# Interface edits in an antibody Fv against a Cellulomonas YCII-related protein

The starting design was an antibody Fv modelled against a YCII-related domain-containing protein from Cellulomonas, lying across a helical stretch and a neighbouring strand. All structures and binding effects were computed rather than measured.

Target, possibly one domain of the protein: MSTTTTWTVLLYGDEASWKALDGPALEALDASHRTFVARCAADGHEILASEQLEYAATARVVRRSAGRPAAPTDGPFAETAEQLGGFYLVRTADGVALAQLVAEVLTEDADIRPSVDHSA

Starting design: VH: EVQLVESGGGLVQPDGSLRLSCAVSGYDIIFMHDFNWIRQTPGKGLEWVASVKNTGREQYNPSVKGRITISRDGSKNTFYLQMNSLRAEDTAVYYCAKKLLFRFRKMFYVWGQGTLVTVSS VL: DIQLTQSPSSLSASVGDRVTITCRASKSISKDGEDKLNWYQQKPGRAPKLLIYATDKIWSGVPSRFSGSGSGTDFTLTISSLQPEDFATYYCQQGFNGPVTFGQGTKVEIK

Predicted complex (target, then binder):
Amino acid sequence: MSTTTTWTVLLYGDEASWKALDGPALEALDASHRTFVARCAADGHEILASEQLEYAATARVVRRSAGRPAAPTDGPFAETAEQLGGFYLVRTADGVALAQLVAEVLTEDADIRPSVDHSA
Amino acid sequence: EVQLVESGGGLVQPDGSLRLSCAVSGYDIIFMHDFNWIRQTPGKGLEWVASVKNTGREQYNPSVKGRITISRDGSKNTFYLQMNSLRAEDTAVYYCAKKLLFRFRKMFYVWGQGTLVTVSS
Amino acid sequence: DIQLTQSPSSLSASVGDRVTITCRASKSISKDGEDKLNWYQQKPGRAPKLLIYATDKIWSGVPSRFSGSGSGTDFTLTISSLQPEDFATYYCQQGFNGPVTFGQGTKVEIK
Repeated sequence: MSTTTTWTVLLYGDEASWKALDGPALEALDASHRTFVARCAADGHEILASEQLEYAATARVVRRSAGRPAAPTDGPFAETAEQLGGFYLVRTADGVALAQLVAEVLTEDADIRPSVDHSA
Repeated sequence: EVQLVESGGGLVQPDGSLRLSCAVSGYDIIFMHDFNWIRQTPGKGLEWVASVKNTGREQYNPSVKGRITISRDGSKNTFYLQMNSLRAEDTAVYYCAKKLLFRFRKMFYVWGQGTLVTVSS
Repeated sequence: DIQLTQSPSSLSASVGDRVTITCRASKSISKDGEDKLNWYQQKPGRAPKLLIYATDKIWSGVPSRFSGSGSGTDFTLTISSLQPEDFATYYCQQGFNGPVTFGQGTKVEIK
């Protein structure tokens, strides 16, 4: 009777800290994501898509002013230390378990929300 | 640990065809963010040939466009390089390589052993 | 496309020598205060092996005698005390917003 829903896992971090990672730390970070993928498969969380994003300065930003779009500008979108770095799109029957797995295995901060269900 | 093993190299005549394989272990290629073929001509050095992302997006070096196709088979955990209309300048050792894009570092940190393609009349 | 030119093309050295190899980019490869140049070691009959990434960061398992430096268009790989296993060919590589390109290589030979 378990119903699956799709969850979006948004990953955030401090870009200066990411740039400072040495080789062993960067390899460990990569390994944590490999472990996450393996654990999702074992626990019945189906990863539908994932991407890593370039640093925020590479973004093109479009803002509205008085309801009208301004010309695109360079990033970052937000003037904060914490920036969106990537995502997973995950189908699961247990989003609470998914969030616990993210906390256990990954080292990034995460915003984990169910995606709107558009199925008939 | 991720391992890459190339196969399918050999001697081929000009204008011939050959398919190279890159078998991947220790990682599901469905989730590989970026995968690459790199070749090395004797005495010249390294040249990027083609890449494919986990989304299926393909990129090719202009020098091989139209003659070379990269592809993948998730059920066999294998990437392929189909090479057609081969020329003498395509003679090289072909490597598959995994690029680490994590946090924008664009370096090749895992390589296969290479497979030799010789185009000779 | 960004061309990378290494100097010298080859050199002879003895165990214990300090070795310096340069790589010059045809355009600046710095963005956001970060230089995007990598170094690889290749022994005959083997695949290249990553040594240095992001100009000066040492990859996992690479001995501390290897170091990188530089910015903009001019970059250097240094081996502080050459060891027998360091005789190889060295390549620089960039992936800045375009096709990946490699330097032509520098062969380090036993004297």

Numbering is sequential along each chain. Binder residues are marked heavy or light; all others belong to the target.

Heavy Leu100 and Phe102, in CDR-H3, rested against Leu26, while heavy Arg105 hydrogen-bonded to the backbone of Trp18 and Lys19. Heavy Phe31 covered Val37 and Ile47. Light Tyr53, Ile58, Trp59 and Ser60 lined the segment from Leu21 to Glu27. Each mutant was made from, and compared with, the best design so far, called the incumbent.

## Heavy F31V/F102L/F104W

Heavy Phe31 had touched Val37 and Ile47; heavy Phe102, Leu26, Leu29 and Gln52; and heavy Phe104, Leu53 through Tyr55. Predicted affinity was essentially unchanged, and the incumbent stayed. Heavy Val31 kept both partners, heavy Leu102 lost the leucine contacts, and heavy Trp104 reached Trp18 and hydrogen-bonded to Tyr55. Gains and losses may have cancelled.

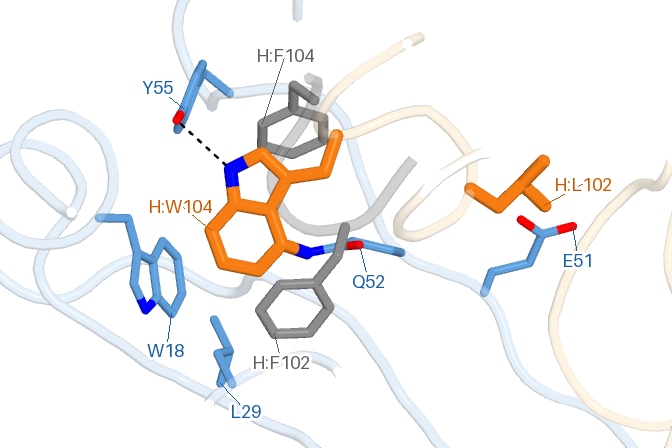
Heavy F102L/F104W near Trp18, Leu29 and Tyr55, with old side chains in gray overlaid on the new pose, new ones in orange and target residues in blue. The close-ups each come from a single predicted structure, whose polar contacts are dashed; the text goes by what most predictions agree on, which may be fewer bonds.

## Heavy F102S/R103E and light S60R

Heavy Phe102 had lain against Leu26 and Leu29, and heavy Arg103 against Trp18, while light Ser60 hydrogen-bonded to Glu27. Predicted affinity decreased, so the edits were dropped. The mutant could not be placed reliably, leaving no contacts to explain the loss.

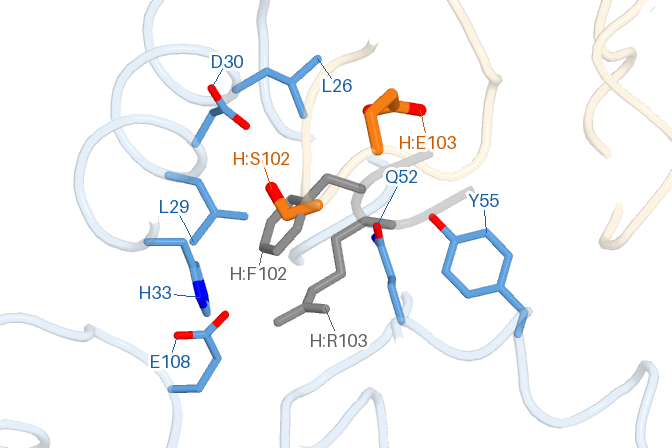
Heavy F102S/R103E with Leu26, Leu29, Gln52 and Glu108.

## Light D32F

Light Asp32, in CDR-L1, had only grazed Lys19 and Ala57. Replacing it left predicted affinity about the same, and the incumbent stood. The phenylalanine found no lasting partner, suggesting that this position contributed little in this pose.

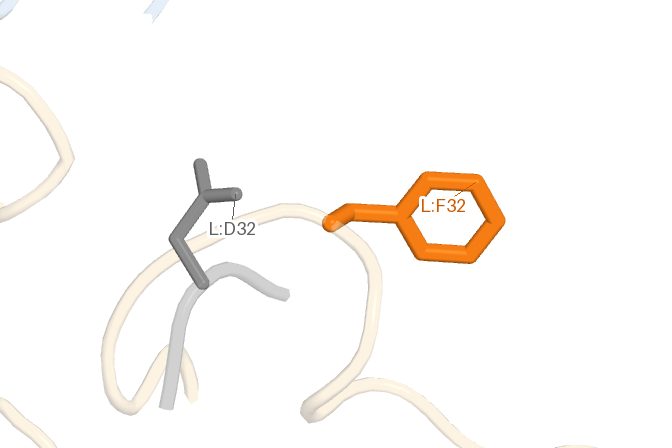
Light D32F, with the old binder overlaid on the new pose and no target residue near enough to draw.

## Heavy F104R and light Y53R/I58V

Heavy Phe104 had covered Leu53 through Tyr55. Light Tyr53, a framework residue, had hydrogen-bonded to the backbone from Leu21 to Gly23, and light Ile58 had shared a backbone bond with Gly23. The mutant had lower predicted affinity and was discarded. Its binding mode was uncertain; exchanging two aromatic rings for charged side chains may have cost packing.

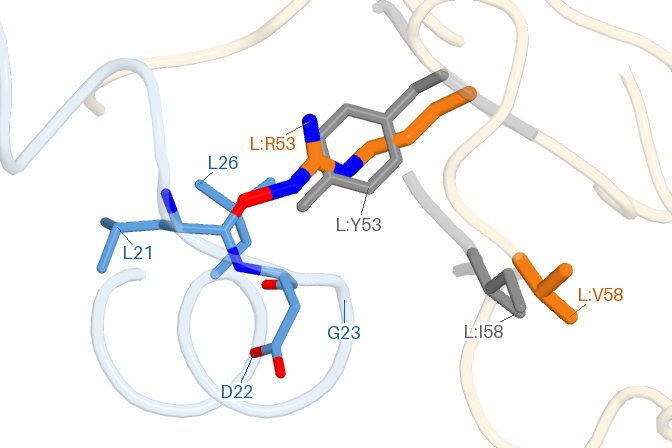
Light Y53R/I58V beside Leu21, Asp22, Gly23 and Leu26.

## Heavy H33Y

Heavy His33, in CDR-H1, had leaned on Ser50. Predicted affinity increased, and this mutant became the incumbent. The tyrosine itself held no consistent contact, but heavy Arg103 gained a hydrogen bond to Gln52, and heavy Arg105 one to the Leu21 backbone. The benefit was probably indirect, through the seating of CDR-H3.

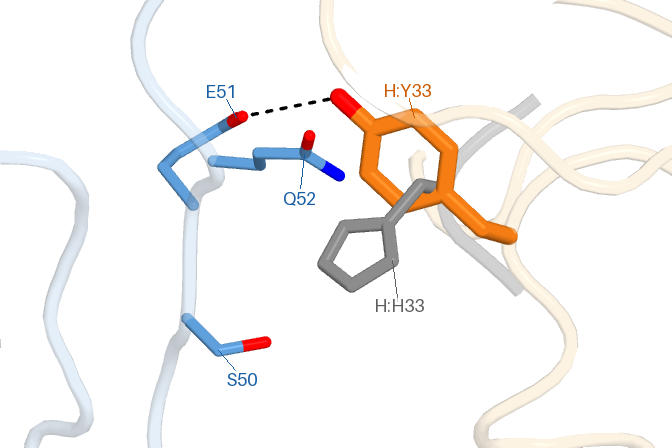
Heavy H33Y with Ser50, Glu51 and Gln52.

## Heavy F102S and light E34I/F96Y

Heavy Phe102 now sat among Trp18, Leu21, Leu26 and Leu29. Light Glu34 only brushed Lys19 and Tyr55, and light Phe96 had no regular partner. Predicted affinity was far lower, and the edits were not kept. No dependable pose emerged, and the loss could not be assigned to one edit.

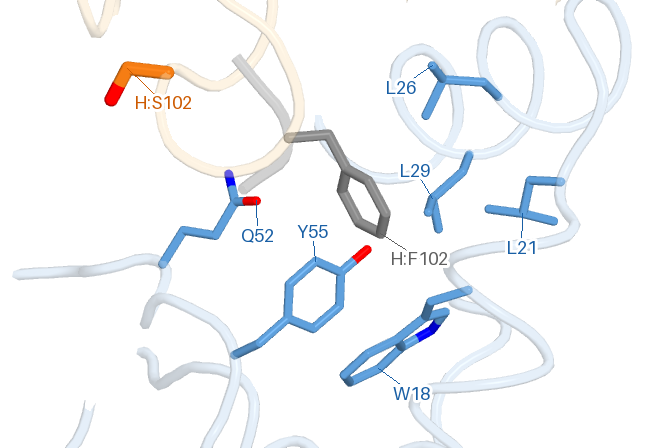
Heavy F102S laid onto the earlier pose, among Trp18, Leu21, Leu26 and Leu29.

## Heavy L100F/R105K and light S60G

Heavy Leu100 had touched Leu26 and Asp30. Heavy Arg105 had hydrogen-bonded to the backbone of Trp18, Lys19 and Leu21, and light Ser60 to Glu27. Together the edits decreased predicted affinity and were set aside. Heavy Phe100 kept the same partners, but heavy Lys105 bonded only to Lys19, and light Gly60 lost Glu27. The missing hydrogen bonds were a plausible cause.

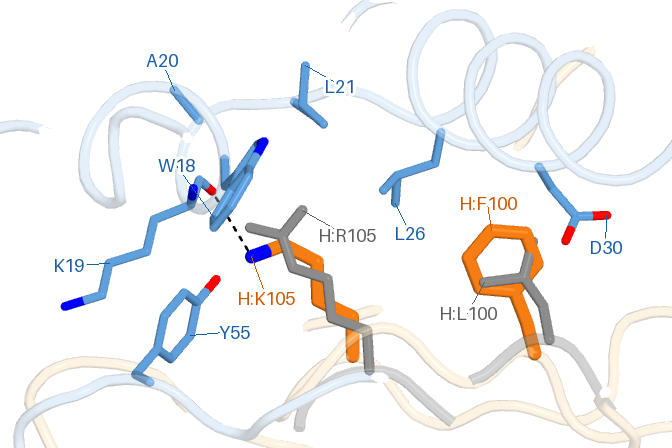
Heavy L100F/R105K near Trp18, Lys19, Leu21, Leu26 and Asp30.

## Heavy R105V

Heavy Arg105, which held the backbone of Trp18, Lys19 and Leu21, was next changed alone. With valine, predicted affinity was lower, so arginine stayed. Valine made no persistent contact, and heavy Phe102 left Trp18, Leu21 and Leu26, although contacts formed elsewhere around Ser50. The long arginine, able to donate hydrogen bonds to several carbonyls, probably anchored the loop.

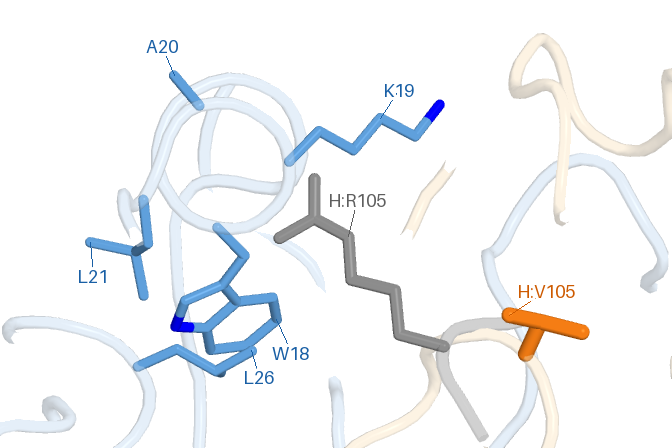
Heavy R105V with Trp18, Lys19, Leu21 and Leu26.

## Heavy F31K and light K57S/S60R

Heavy Phe31 had rested on Val37, light Lys57 had skimmed Lys19 and Leu21, and light Ser60 had met Pro24 and Glu27. Predicted affinity decreased sharply, and the incumbent remained. No trustworthy pose was obtained. A charge beside hydrophobic Val37, or crowding near Pro24, might have contributed.

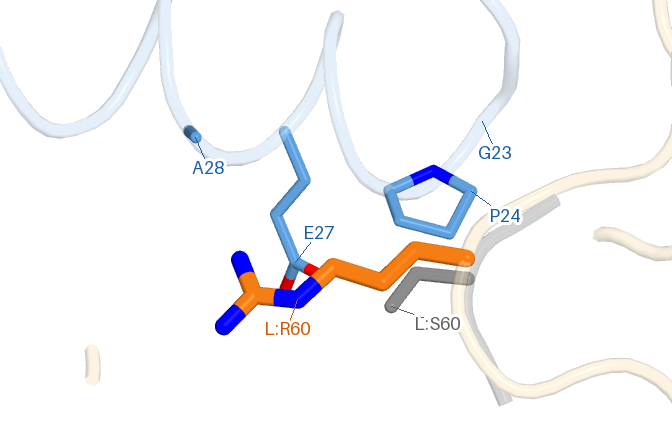
Light S60R laid onto the earlier pose, beside Gly23, Pro24 and Glu27.

## Heavy M32L/L101F/F104G

Heavy Met32 had lacked a stable contact, heavy Leu101 had bonded through its backbone to Gln52, and heavy Phe104 had touched Glu54 and Tyr55. Predicted affinity was higher, and all three edits were carried forward. Heavy Leu32 remained unengaged, heavy Phe101 kept the backbone bond, and heavy Gly104 scarcely reached Glu54. These contacts did not explain the gain, though glycine may have eased the loop's conformation.

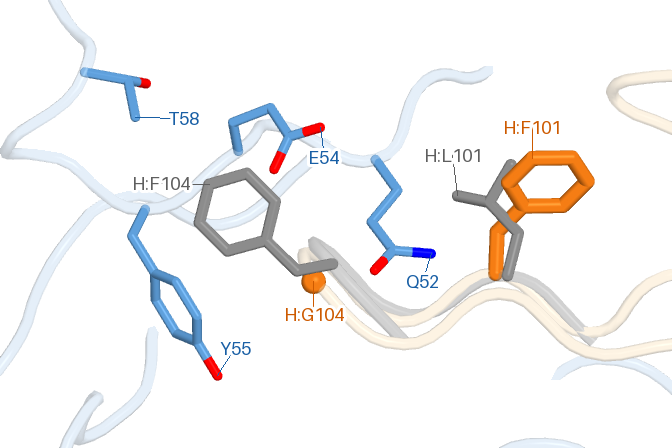
Heavy L101F/F104G near Gln52, Glu54 and Tyr55.

## Heavy R103Y/Y109D and light D32F

Heavy Arg103 had lain against Trp18 and Tyr55, hydrogen-bonding to Gln52 and the backbone of Leu53 and Gly85. Heavy Tyr109 had bonded to Asp30, and light Asp32 had grazed Thr58. The combination increased predicted affinity and became the incumbent.

Heavy Tyr103 settled against Trp18, Leu29 and Gly85 and hydrogen-bonded to Glu108, a setting suited to a ring with a polar tip. Light Phe32 met Ala57 and Thr58, and heavy Leu32 gained His33, Arg34 and Val37. Together these apparently outweighed heavy Asp109 lying near the like-charged Asp30 and heavy Phe102 losing Trp18, Leu21 and Leu26.

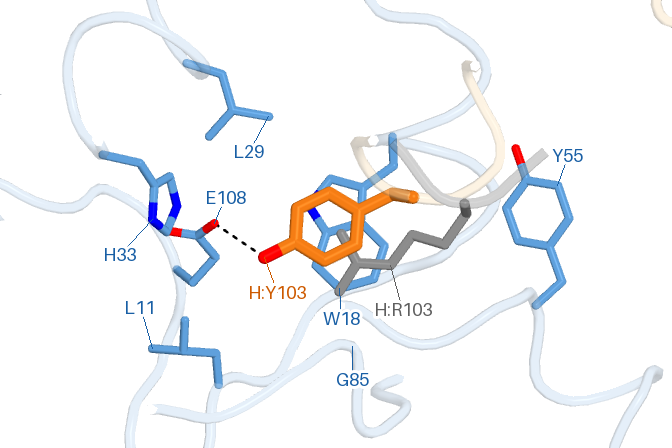
Heavy R103Y among Trp18, Leu29, Gly85 and Glu108, with the old binder overlaid on the new pose.

## Heavy Y33H/R105Y and light W59V

By now heavy Tyr33 hydrogen-bonded to Asp30 and Arg34. Heavy Arg105 held the Lys19 backbone, and light Trp59 covered Gly23, Leu26 and Glu27. A large decrease in predicted affinity followed, and the mutant was dropped. Its pose was unresolved, but disturbing three contact points at once could account for the loss.

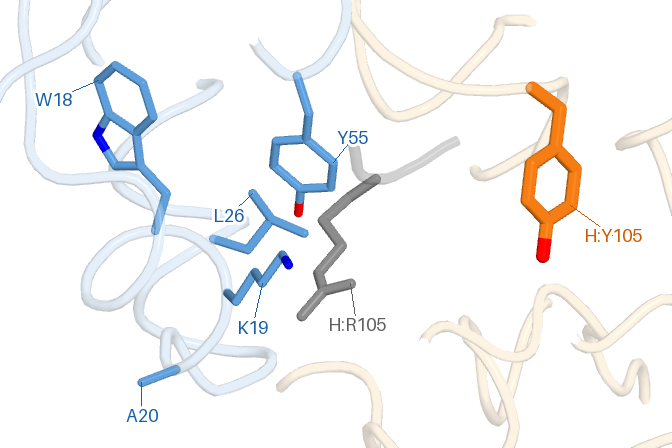
Heavy R105Y laid onto the earlier pose, near Trp18, Lys19 and Leu26.

## Heavy L32Q and light Y53P/S60P

Heavy Leu32 had nestled among His33, Arg34, Val37 and Tyr88. Light Tyr53 had bonded to the backbone from Leu21 to Gly23, and light Ser60 to Glu27. Predicted affinity was much lower, leaving the incumbent in place. Heavy Gln32 traded its packing for a hydrogen bond to Tyr88, light Pro53 disengaged, and light Pro60 touched Glu27 without bonding. Light Ile58 also lost its bond to Gly23. The prolines, which cannot donate hydrogen bonds, may have distorted the region around CDR-L2.

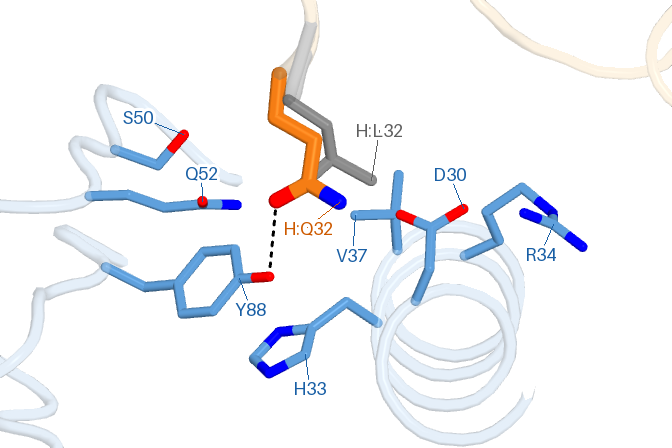
Heavy L32Q with His33, Arg34, Val37 and Tyr88.

## Heavy Y33V/R105V and light I58L

Heavy Tyr33 had engaged Asp30 and Arg34; heavy Arg105, Lys19 and Leu26; and light Ile58, the Gly23 backbone. Predicted affinity decreased, and none of the edits was retained. Light Leu58 preserved the backbone bond, whereas heavy Val33 lost its partners and heavy Val105 touched only Leu26. The short, nonpolar valines were the likelier cause.

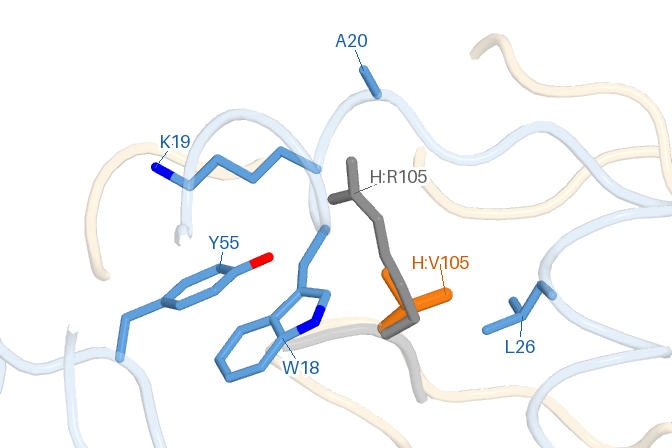
Heavy R105V beside Trp18, Lys19, Leu26 and Tyr55.

## Heavy F102S

Heavy Phe102 had come to rest against Leu29, Asp30, His33 and Gln52. Predicted affinity hardly moved, and the incumbent was kept. The serine touched Leu26 and bonded through its backbone to Gln52, while heavy Phe101 picked up Leu29 and Asp30. That neighbouring ring, absent from the earlier mutants carrying this edit, may have compensated, although those also bore other edits.

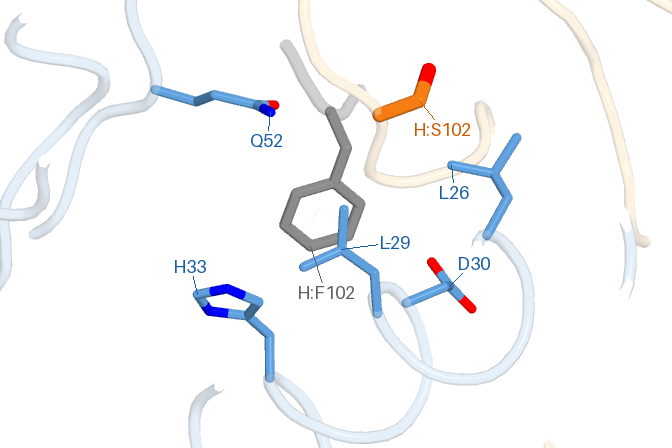
Heavy F102S with Leu26, Leu29, Asp30, His33 and Gln52.

## Heavy M32L/H33Y/L101F/R103Y/F104G/Y109D and light D32F

The best design overall carried these seven edits. Its predicted affinity was far higher than that of the start, and its interface was modelled with moderate confidence.

Final design: VH: EVQLVESGGGLVQPDGSLRLSCAVSGYDIIFLYDFNWIRQTPGKGLEWVASVKNTGREQYNPSVKGRITISRDGSKNTFYLQMNSLRAEDTAVYYCAKKLFFYGRKMFDVWGQGTLVTVSS VL: DIQLTQSPSSLSASVGDRVTITCRASKSISKFGEDKLNWYQQKPGRAPKLLIYATDKIWSGVPSRFSGSGSGTDFTLTISSLQPEDFATYYCQQGFNGPVTFGQGTKVEIK

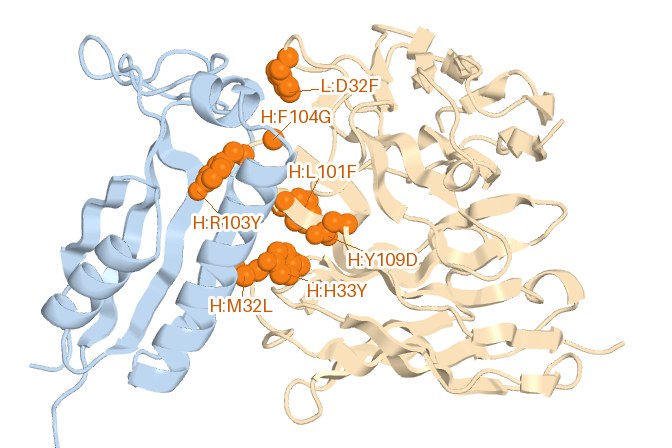
The whole final complex, with the target in pale blue, the binder in pale orange and side chains that differ from the start as orange spheres.

## What the predictions favored

The predictions favored hydrogen-bond donors facing the target backbone from Trp18 to Gly23. Arginine at heavy 105 was best supported: every mutant replacing it had lower predicted affinity, including one with no other edit. Light Tyr53, aromatic light Trp59 and small, polar light Ser60 also appeared worth keeping, though they were changed only in combinations.

Tyrosine was preferred to histidine at heavy 33, where it eventually bridged Asp30 and Arg34. Grouped edits supported leucine at heavy 32 against Val37, tyrosine at heavy 103 between Trp18 and Glu108, and phenylalanine at heavy 101 with glycine at heavy 104. Heavy 102 did not need a ring in the final background.

The changes to avoid, as far as combined edits could show, were prolines or arginines at light 53 and 60, lysine at heavy 31, and polar replacement of heavy Leu32.